The binder covers a surface of a bacterial Knr4/Smi1-like domain-containing protein where loops, helices and short stretches of strand present aromatic rings and glycines among many acidic side chains. It is an 81-residue minibinder that meets this surface mainly with its strands and second helix. All structures and outcomes here are computed predictions, with no measured affinities behind them.

Target sequence: MPHFDPTLIENVRSHPDSEELLPGAMPASLTSVESSIAHKLPSSFKEFLTQINGGVMGSIRLFGVARGDYFDLAEKQNEYGAFIPPIKAGMMIPFASDWGGGLYCFDTYHPSQDGEYPIWYWNHEYSEEPADAPYVWSQIETDFAAFMRAQFTNENDG

Starting binder sequence: MTMYEVAEEKVREVSKVLGPVTVTAREDREGNTYLYVRSPEGDVLVIYVVKGQANERKAEEVVAMIERFARRVARLRARRR

Computed backbone of the complex, before any changes:
Amino acid sequence: MPHFDPTLIENVRSHPDSEELLPGAMPASLTSVESSIAHKLPSSFKEFLTQINGGVMGSIRLFGVARGDYFDLAEKQNEYGAFIPPIKAGMMIPFASDWGGGLYCFDTYHPSQDGEYPIWYWNHEYSEEPADAPYVWSQIETDFAAFMRAQFTNENDG
Amino acid sequence: MTMYEVAEEKVREVSKVLGPVTVTAREDREGNTYLYVRSPEGDVLVIYVVKGQANERKAEEVVAMIERFARRVARLRARRR
Repeated sequence: MPHFDPTLIENVRSHPDSEELLPGAMPASLTSVESSIAHKLPSSFKEFLTQINGGVMGSIRLFGVARGDYFDLAEKQNEYGAFIPPIKAGMMIPFASDWGGGLYCFDTYHPSQDGEYPIWYWNHEYSEEPADAPYVWSQIETDFAAFMRAQFTNENDG
Repeated sequence: MTMYEVAEEKVREVSKVLGPVTVTAREDREGNTYLYVRSPEGDVLVIYVVKGQANERKAEEVVAMIERFARRVARLRARRR
């Protein structure tokens, strides 16, 4: 069951703010990154990465796998984990950022029955507050597919 | 050269086209640096430099992020016209 309408994929590719989009990731790269981060990625995210392996798209920078650059998901998890305890713990896996330093993360502690994760946002403006403060982290979408639809419907421009 | 100085040099370059883009830095108690790049319109780019990351690879990232930010600012201006 595909999670994404082909129109959404085309909207991402044709968006005027899209840059540095890589071709789809190989399946082996997806398996390797899960071993590296010691967590399963949701099927919807892996499906998307088989089409577009990260990059700047609309108002976000989506991380990819085996990119060999500073969009690399595993490298970014290590980097952000150095100063964000829920990320170091593996509770939150960052998969995208906005320009203002906010992070979009998978909440691995609350998987659905089909292995999808709720989407949480870490607000950089409150980065000096305790990590458990209720306003530092906000749940914004039920899963990655819902998140991407909100970013790239015809009515959204980022 | 510090990551602030790397960013400042690139910000000067993009400011020739965009007008006064600025960069400021904050350091936390653990030695991590937070770079804040701001356009004249108030768009903000934040770049994190973890303690010990101030190296050539990170410098390349900082430069690339500021270049992407500059392109985004230009596109946003074009849409506002």

## Mutant 1: positions 26, 44 and 57

The binder's substitutions are arginine 26 to tryptophan, valine 44 to isoleucine and arginine 57 to lysine. Arg26, on the first strand, hydrogen-bonds to target Ser127 and forms a salt bridge with Glu128. Val44 grazes target Trp99 and Gly100, and Arg57 pairs with target Glu75.

The mutant ranks far worse than the starting design and has no reliable placement on the target. Losing the charge at 26 may contribute, though the substitutions cannot be separated.

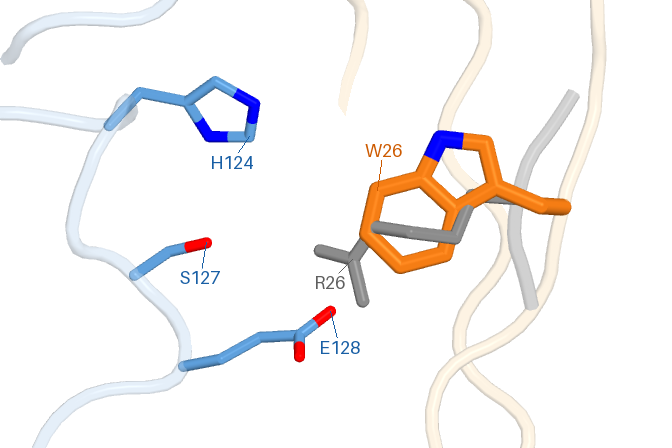
Arginine 26 to tryptophan is overlaid on the starting pose, with the old side chain gray, the new one orange, and target His124, Ser127 and Glu128 blue. These views use one predicted model apiece and draw its polar contacts as dashes; the text goes by what most predictions agree on, which may be fewer bonds.

## Mutant 2: position 71

Arginine 71 to tyrosine replaces a second-helix residue that lies against target Glu19 in a salt bridge.

Predicted affinity falls sharply, and the binder's position becomes uncertain. A neutral ring is probably a poor partner for this acidic loop.

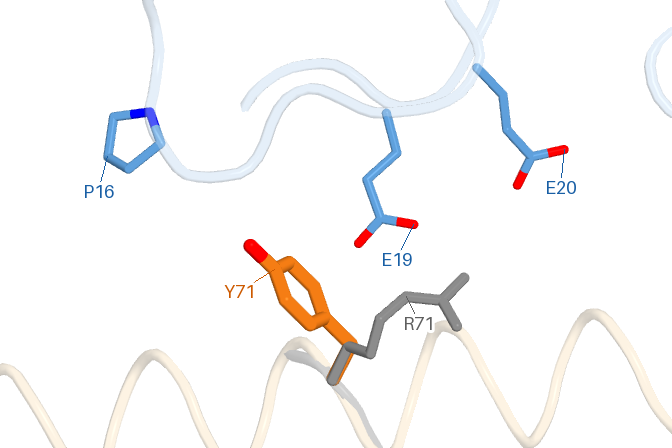
Arginine 71 to tyrosine is overlaid near target Pro16, Glu19 and Glu20.

## Mutant 3: positions 64, 69 and 79

The second helix takes alanine 64 to methionine, phenylalanine 69 to tyrosine and arginine 79 to tyrosine. The original residues meet target Tyr70, Trp99 and Asp17, respectively.

This is a much poorer predicted binder. Met64 still rests on target Tyr70, but neither new tyrosine keeps a stable contact. The lost aromatic packing and salt bridge may share the blame.

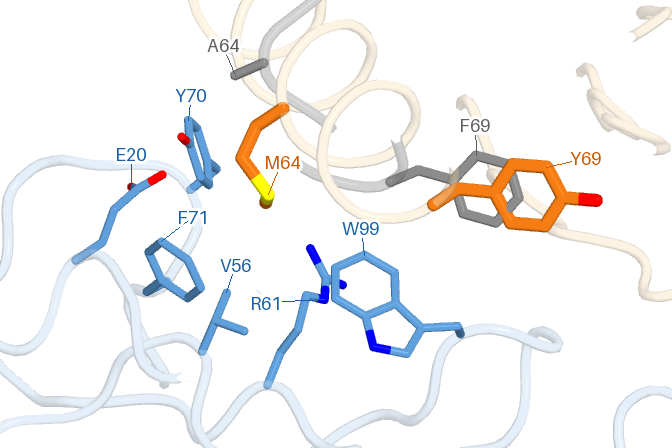
Alanine 64 to methionine and phenylalanine 69 to tyrosine appear with target Tyr70, Phe71 and Trp99.

## Mutant 4: position 69

Phenylalanine 69 to methionine exchanges the binder ring lying against target Trp99 for a flexible, nonpolar chain.

The design ranks far worse, with no dependable pose. Methionine can also pack against aromatic rings, so the contacts do not explain so large a drop in this sequence.

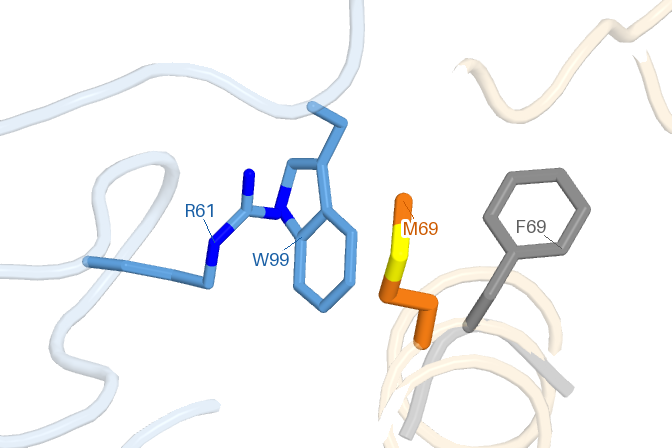
Phenylalanine 69 to methionine is overlaid beside target Arg61 and Trp99.

## Mutant 5: position 48

Tyrosine 48 to valine alters the binder's third strand. The tyrosine nestles among target Tyr80, Phe83, Gly101, Trp122 and His124, hydrogen-bonding to His124 and the Gly101 backbone.

Predicted affinity falls steeply, and no clear binding mode emerges. Valine is probably too short for this pocket, and its side chain cannot hydrogen-bond.

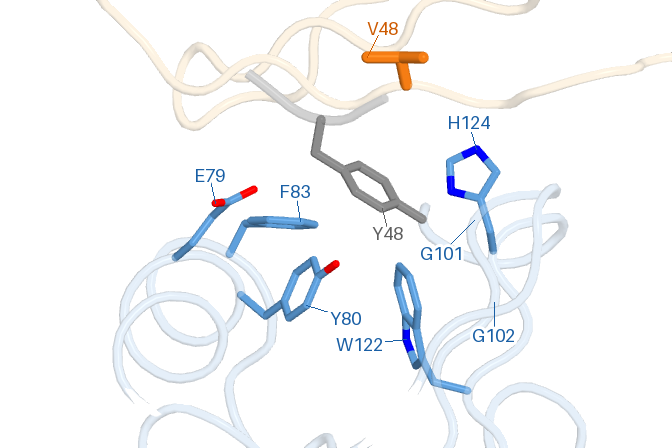
Tyrosine 48 to valine is overlaid among target Tyr80, Phe83, Trp122 and His124.

## Mutant 6: positions 26, 50 and 65

This binder combines arginine 26 to lysine, valine 50 to alanine and methionine 65 to phenylalanine. Arg26 engages target Ser127 and Glu128, the loop residue Val50 leans on target Glu79, Ala82 and Phe83, and Met65 brushes target Arg61 and Trp99.

It ranks far worse and cannot be placed with confidence. Lysine preserves the charge, so altered hydrogen bonding, reduced loop packing or added bulk at 65 are likelier causes.

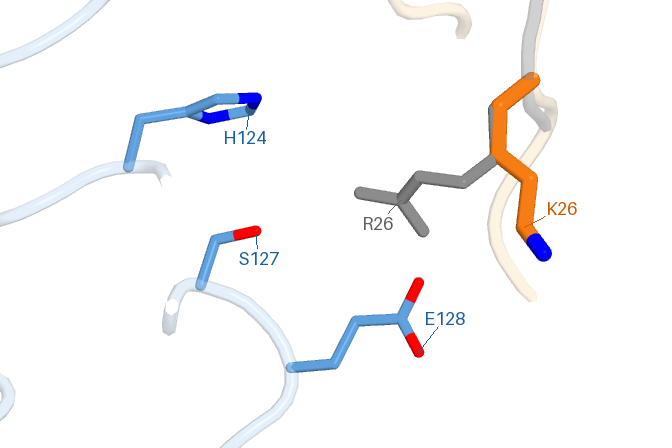
Arginine 26 to lysine is overlaid near target His124, Ser127 and Glu128.

## Mutant 7: positions 8, 26 and 53

Here the binder takes glutamate 8 to glutamine, arginine 26 to glutamate and glutamine 53 to glutamate. Glu8 has no lasting target contact, Arg26 pairs with target Glu128, and Gln53 just reaches target Glu79.

The result is a far poorer predicted binder with an unresolved pose. The new glutamates would face target acids, making repulsion a plausible reason.

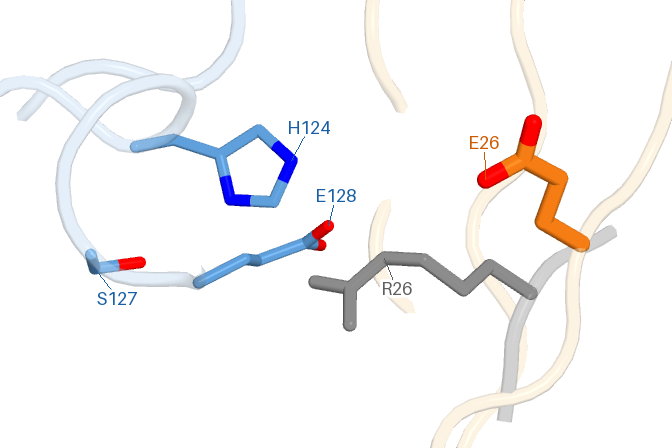
Arginine 26 to glutamate appears with target His124, Ser127 and Glu128.

## Mutant 8: positions 26, 48 and 71

Arginine 26 to tyrosine, tyrosine 48 to leucine and arginine 71 to tyrosine come together. These binder positions engage the target's Glu128, aromatic pocket and Glu19, respectively.

The mutant ranks far worse. It adopts a different pose, with Leu48 skimming target Trp120 and Trp137 and neither new tyrosine holding a contact. The substitution at 71 is costly alone and may be enough to account for this.

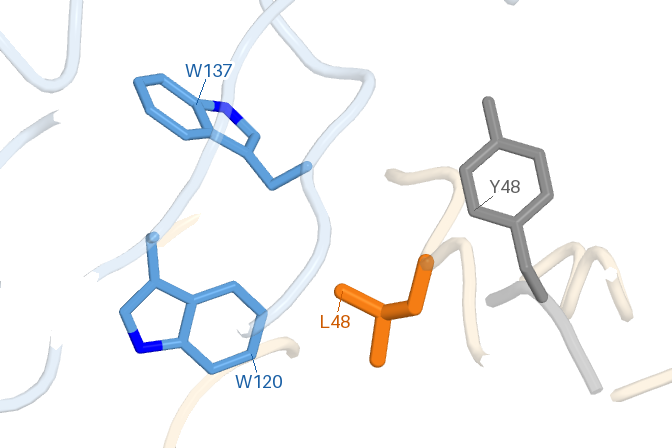
Tyrosine 48 to leucine appears near target Trp120 and Trp137, with the starting binder overlaid on the mutant's pose.

## Mutant 9: position 45

Leucine 45 to tryptophan enlarges a third-strand residue that sits against target Trp99.

Predicted affinity falls a long way, leaving no trustworthy pose. There may be too little room for another tryptophan here.

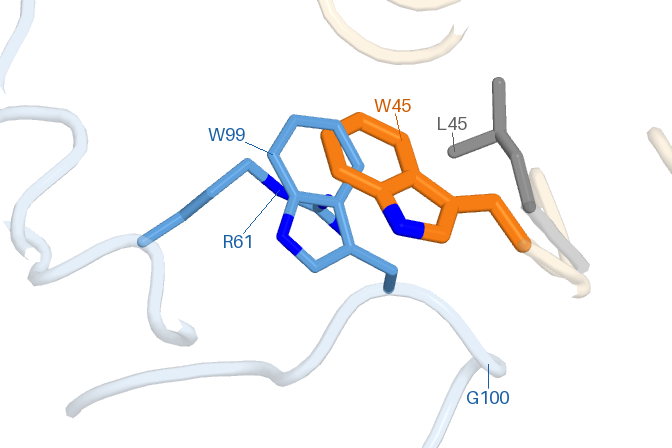
Leucine 45 to tryptophan is overlaid beside target Arg61, Trp99 and Gly100.

## Mutant 10: positions 45, 46 and 61

The binder receives leucine 45 to alanine, valine 46 to proline and glutamate 61 to lysine. Leu45 touches target Trp99, whose backbone hydrogen-bonds to that of binder Val46. That valine also covers target Gly100, Gly101 and His124. Binder Glu61 lies on target Tyr70 and pairs with Lys76, close to Glu79.

This mutant ranks far worse, and its placement is uncertain. Proline lacks an amide hydrogen and distorts strands, so it may break the backbone pairing, although the other substitutions could also hurt.

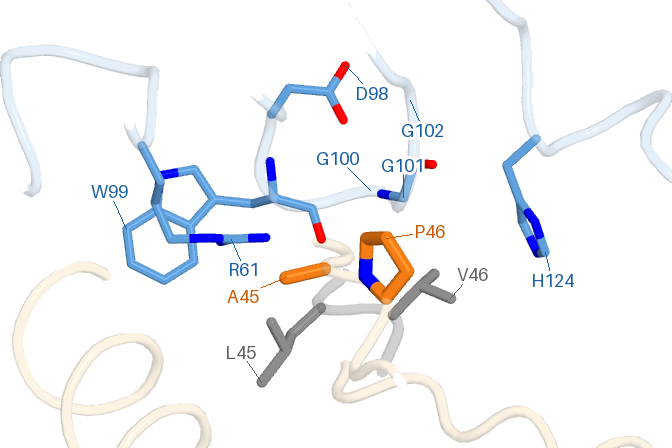
Valine 46 to proline and leucine 45 to alanine are overlaid near target Trp99, Gly100, Gly101 and His124.

## Mutant 11: position 45

Leucine 45 to isoleucine keeps the size of the binder side chain against target Trp99 but moves its branch toward the backbone.

It is a much poorer predicted binder, without a reliable pose. Taken with the tryptophan result, this suggests that shape matters here beyond hydrophobicity.

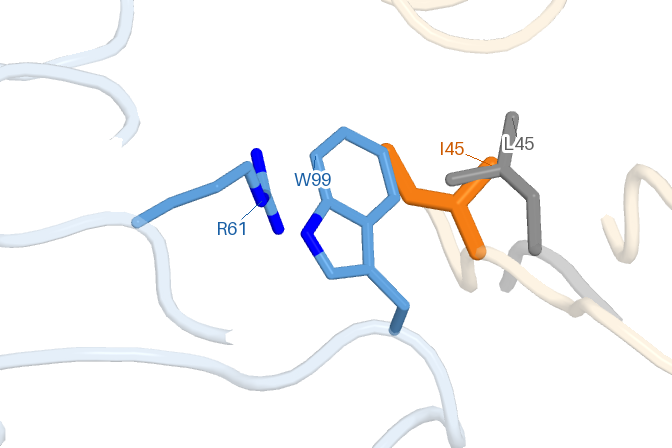
Leucine 45 to isoleucine appears with target Arg61 and Trp99.

## Mutant 12: positions 3, 48 and 57

The substitutions are methionine 3 to leucine, tyrosine 48 to phenylalanine and arginine 57 to lysine. Binder Met3 makes no consistent target contact, Tyr48 hydrogen-bonds to target Gly101 and His124, and Arg57 pairs with target Glu75.

Predicted affinity falls heavily and the pose is undefined, so the starting sequence remains the best design so far. Phenylalanine's missing hydroxyl is a reasonable suspect, but so is binder Lys57, also present in mutant 1.

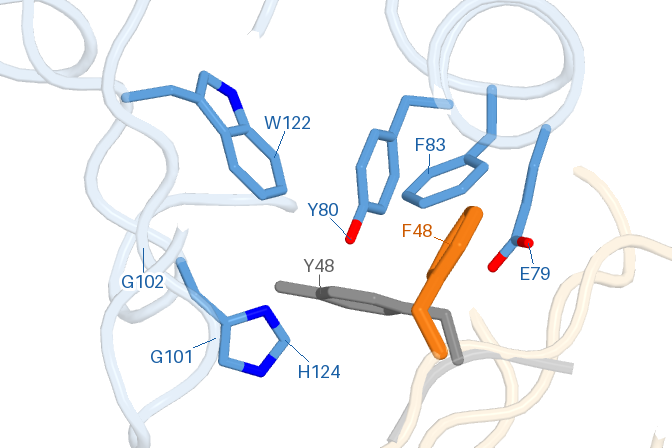
Tyrosine 48 to phenylalanine is overlaid among target Tyr80, Phe83, Gly101 and His124.

## Mutant 13: positions 12, 48 and 50

Arginine 12 to glutamate accompanies tyrosine 48 to histidine and valine 50 to proline. Binder Arg12 has no stable target partner, Tyr48 fills the aromatic pocket, and Val50 touches target Glu79, Ala82 and Phe83.

The mutant ranks better, and all three substitutions are carried forward. His48 lies against target Tyr80, Phe83 and Gly101 and hydrogen-bonds to His124, while Pro50 rests on target Glu79 and Phe83. Binder Asn32, Met65 and Arg68 gain interactions with target Phe83, Arg61 and Glu19, respectively, though binder Arg26 loses its packing against target Glu128.

Histidine still offers a ring that can hydrogen-bond, and proline may stiffen the loop, but no one substitution can be credited.

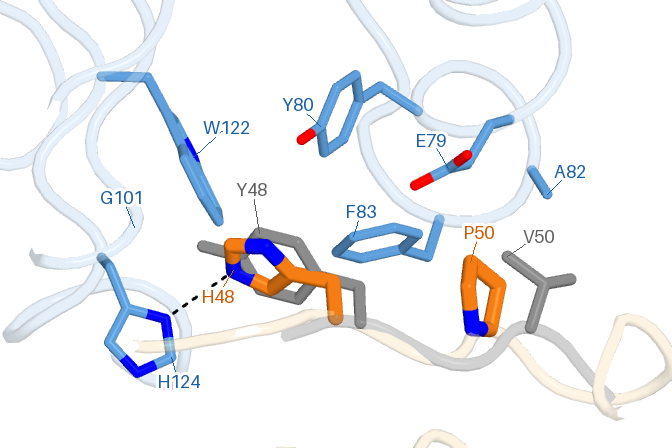
Tyrosine 48 to histidine and valine 50 to proline appear with target Glu79, Tyr80, Phe83 and His124.

## Mutant 14: position 79

Arginine 79 to lysine changes a residue near the binder's C terminus that forms a salt bridge with target Asp17.

Predicted affinity is about level with the best design so far, and arginine stays. Lys79 loses the bridge and only grazes target Gly158, suggesting that this peripheral pair contributes little.

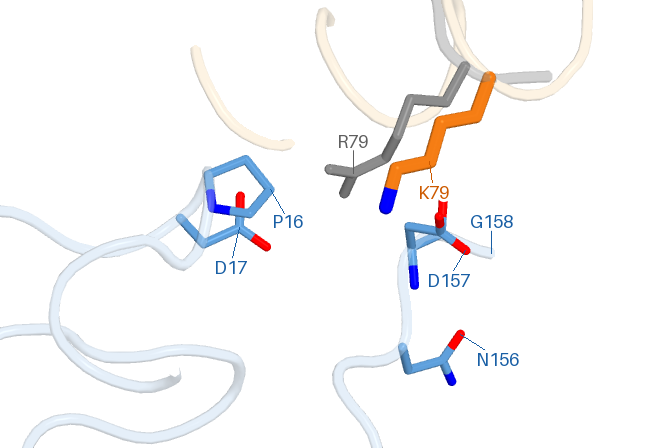
Arginine 79 to lysine appears with target Pro16, Asp17 and Gly158.

## Mutant 15: position 69

Phenylalanine 69 to methionine, against target Trp99, now goes into the binder carrying Glu12, His48 and Pro50.

The ranking hardly moves, and phenylalanine is retained. Met69 keeps the contact with target Trp99, while binder Arg26 regains a hydrogen bond to target Ser127 and packing against Glu128. The same substitution is very costly in mutant 4, so its effect depends on context. Perhaps the revised interface can better absorb a local change.

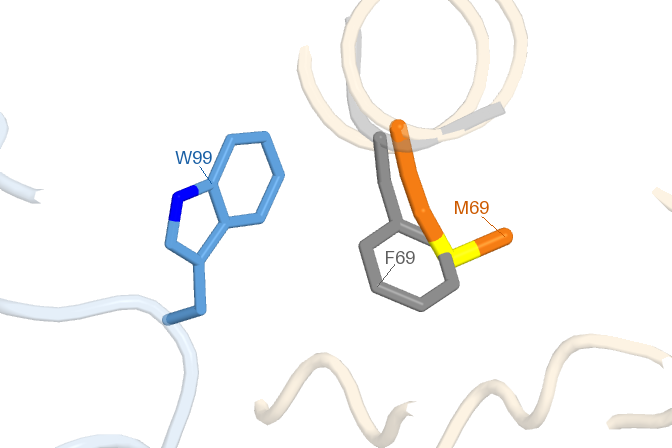
Phenylalanine 69 to methionine appears beside target Trp99.

## Mutant 16: position 65

Methionine 65 to glutamate puts a charge on the binder's second helix, where the methionine lies against target Arg61.

Predicted affinity rises, making this the best design so far. Glu65 forms a salt bridge with target Arg61. Binder Asp28 gains contact with target Glu128, and binder Arg57 and Glu60 with target Tyr70, while binder Arg68 and Arg72 lose bridges to target Glu19 and Asp17. The gain belongs to this lone substitution, probably because it matches a local positive charge on a largely acidic surface.

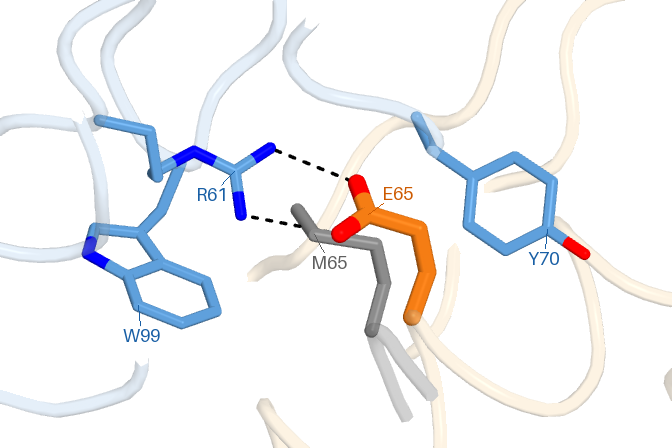
Methionine 65 to glutamate appears with target Arg61, Tyr70 and Trp99.

## Mutant 17: positions 45, 48 and 68

The binder takes leucine 45 to serine, histidine 48 to asparagine and arginine 68 to phenylalanine. Leu45 touches target Trp99, His48 occupies the aromatic pocket, and Arg68 runs along target Phe71 and Trp99 while pairing with Glu20.

It ranks far worse than the best design so far and is not kept. Ser45 still touches target Trp99. Asn48 hydrogen-bonds to target Tyr80 and the Gly101 backbone but loses Phe83 and His124. Phe68 meets target Glu19, Glu20, Val56 and Trp99 without a salt bridge, and binder Arg71 also loses its bridge to Glu20. Weaker charge pairing and a less filled pocket may both contribute.

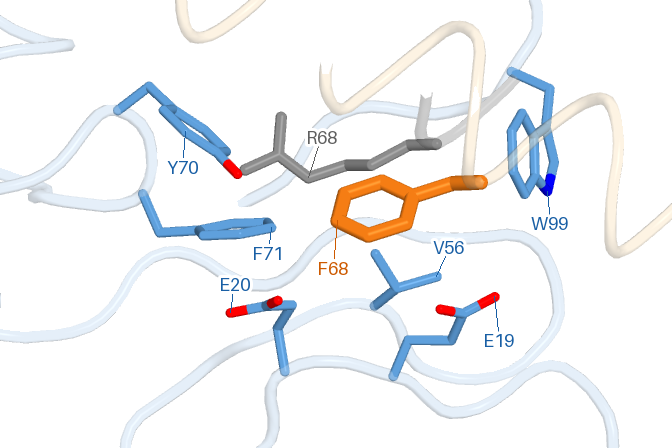
Arginine 68 to phenylalanine appears with target Glu19, Glu20, Val56 and Trp99.

## The resulting design

Mutant 16 is the best overall and a far better predicted binder than the start. It carries arginine 12 to glutamate, tyrosine 48 to histidine, valine 50 to proline and methionine 65 to glutamate.

Final binder sequence: MTMYEVAEEKVEEVSKVLGPVTVTAREDREGNTYLYVRSPEGDVLVIHVPKGQANERKAEEVVAEIERFARRVARLRARRR

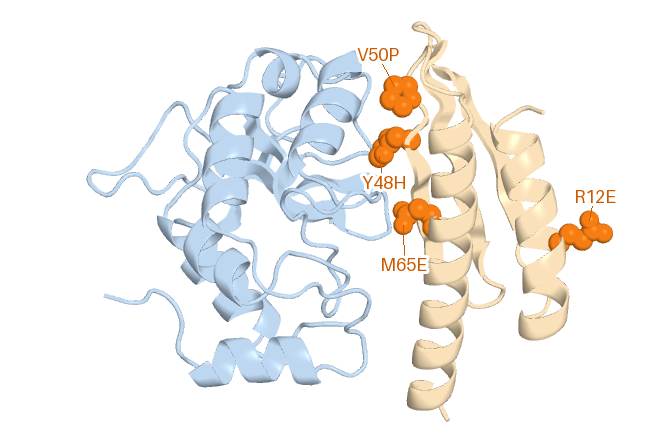
The whole final complex shows the target in pale blue and the binder in pale orange, with side chains that differ from the start as orange spheres.

The predictions favor a binder that surrounds target Trp99, with leucine at 45, backbone pairing from Val46 and phenylalanine at 69, where methionine is tolerated only in the improved background. At binder position 48 they favor a ring able to hydrogen-bond to target His124, with histidine ranking best in the company of Pro50 and Glu12.

Around this core, they favor matching charges locally: glutamate at binder position 65 for target Arg61, and arginines at 26, 68 and 71 for target Glu128, Glu20 and Glu19. Of these, only 65 and 71 are tested alone. Binder position 79 accepts arginine or lysine. The changes to avoid, on these predictions, are enlarging or rebranching Leu45, putting a small nonpolar residue at 48 and replacing Arg71 with a neutral ring. Proline in the pairing strand and acids at 26 and 53 also look risky, though they appear only in combined mutants.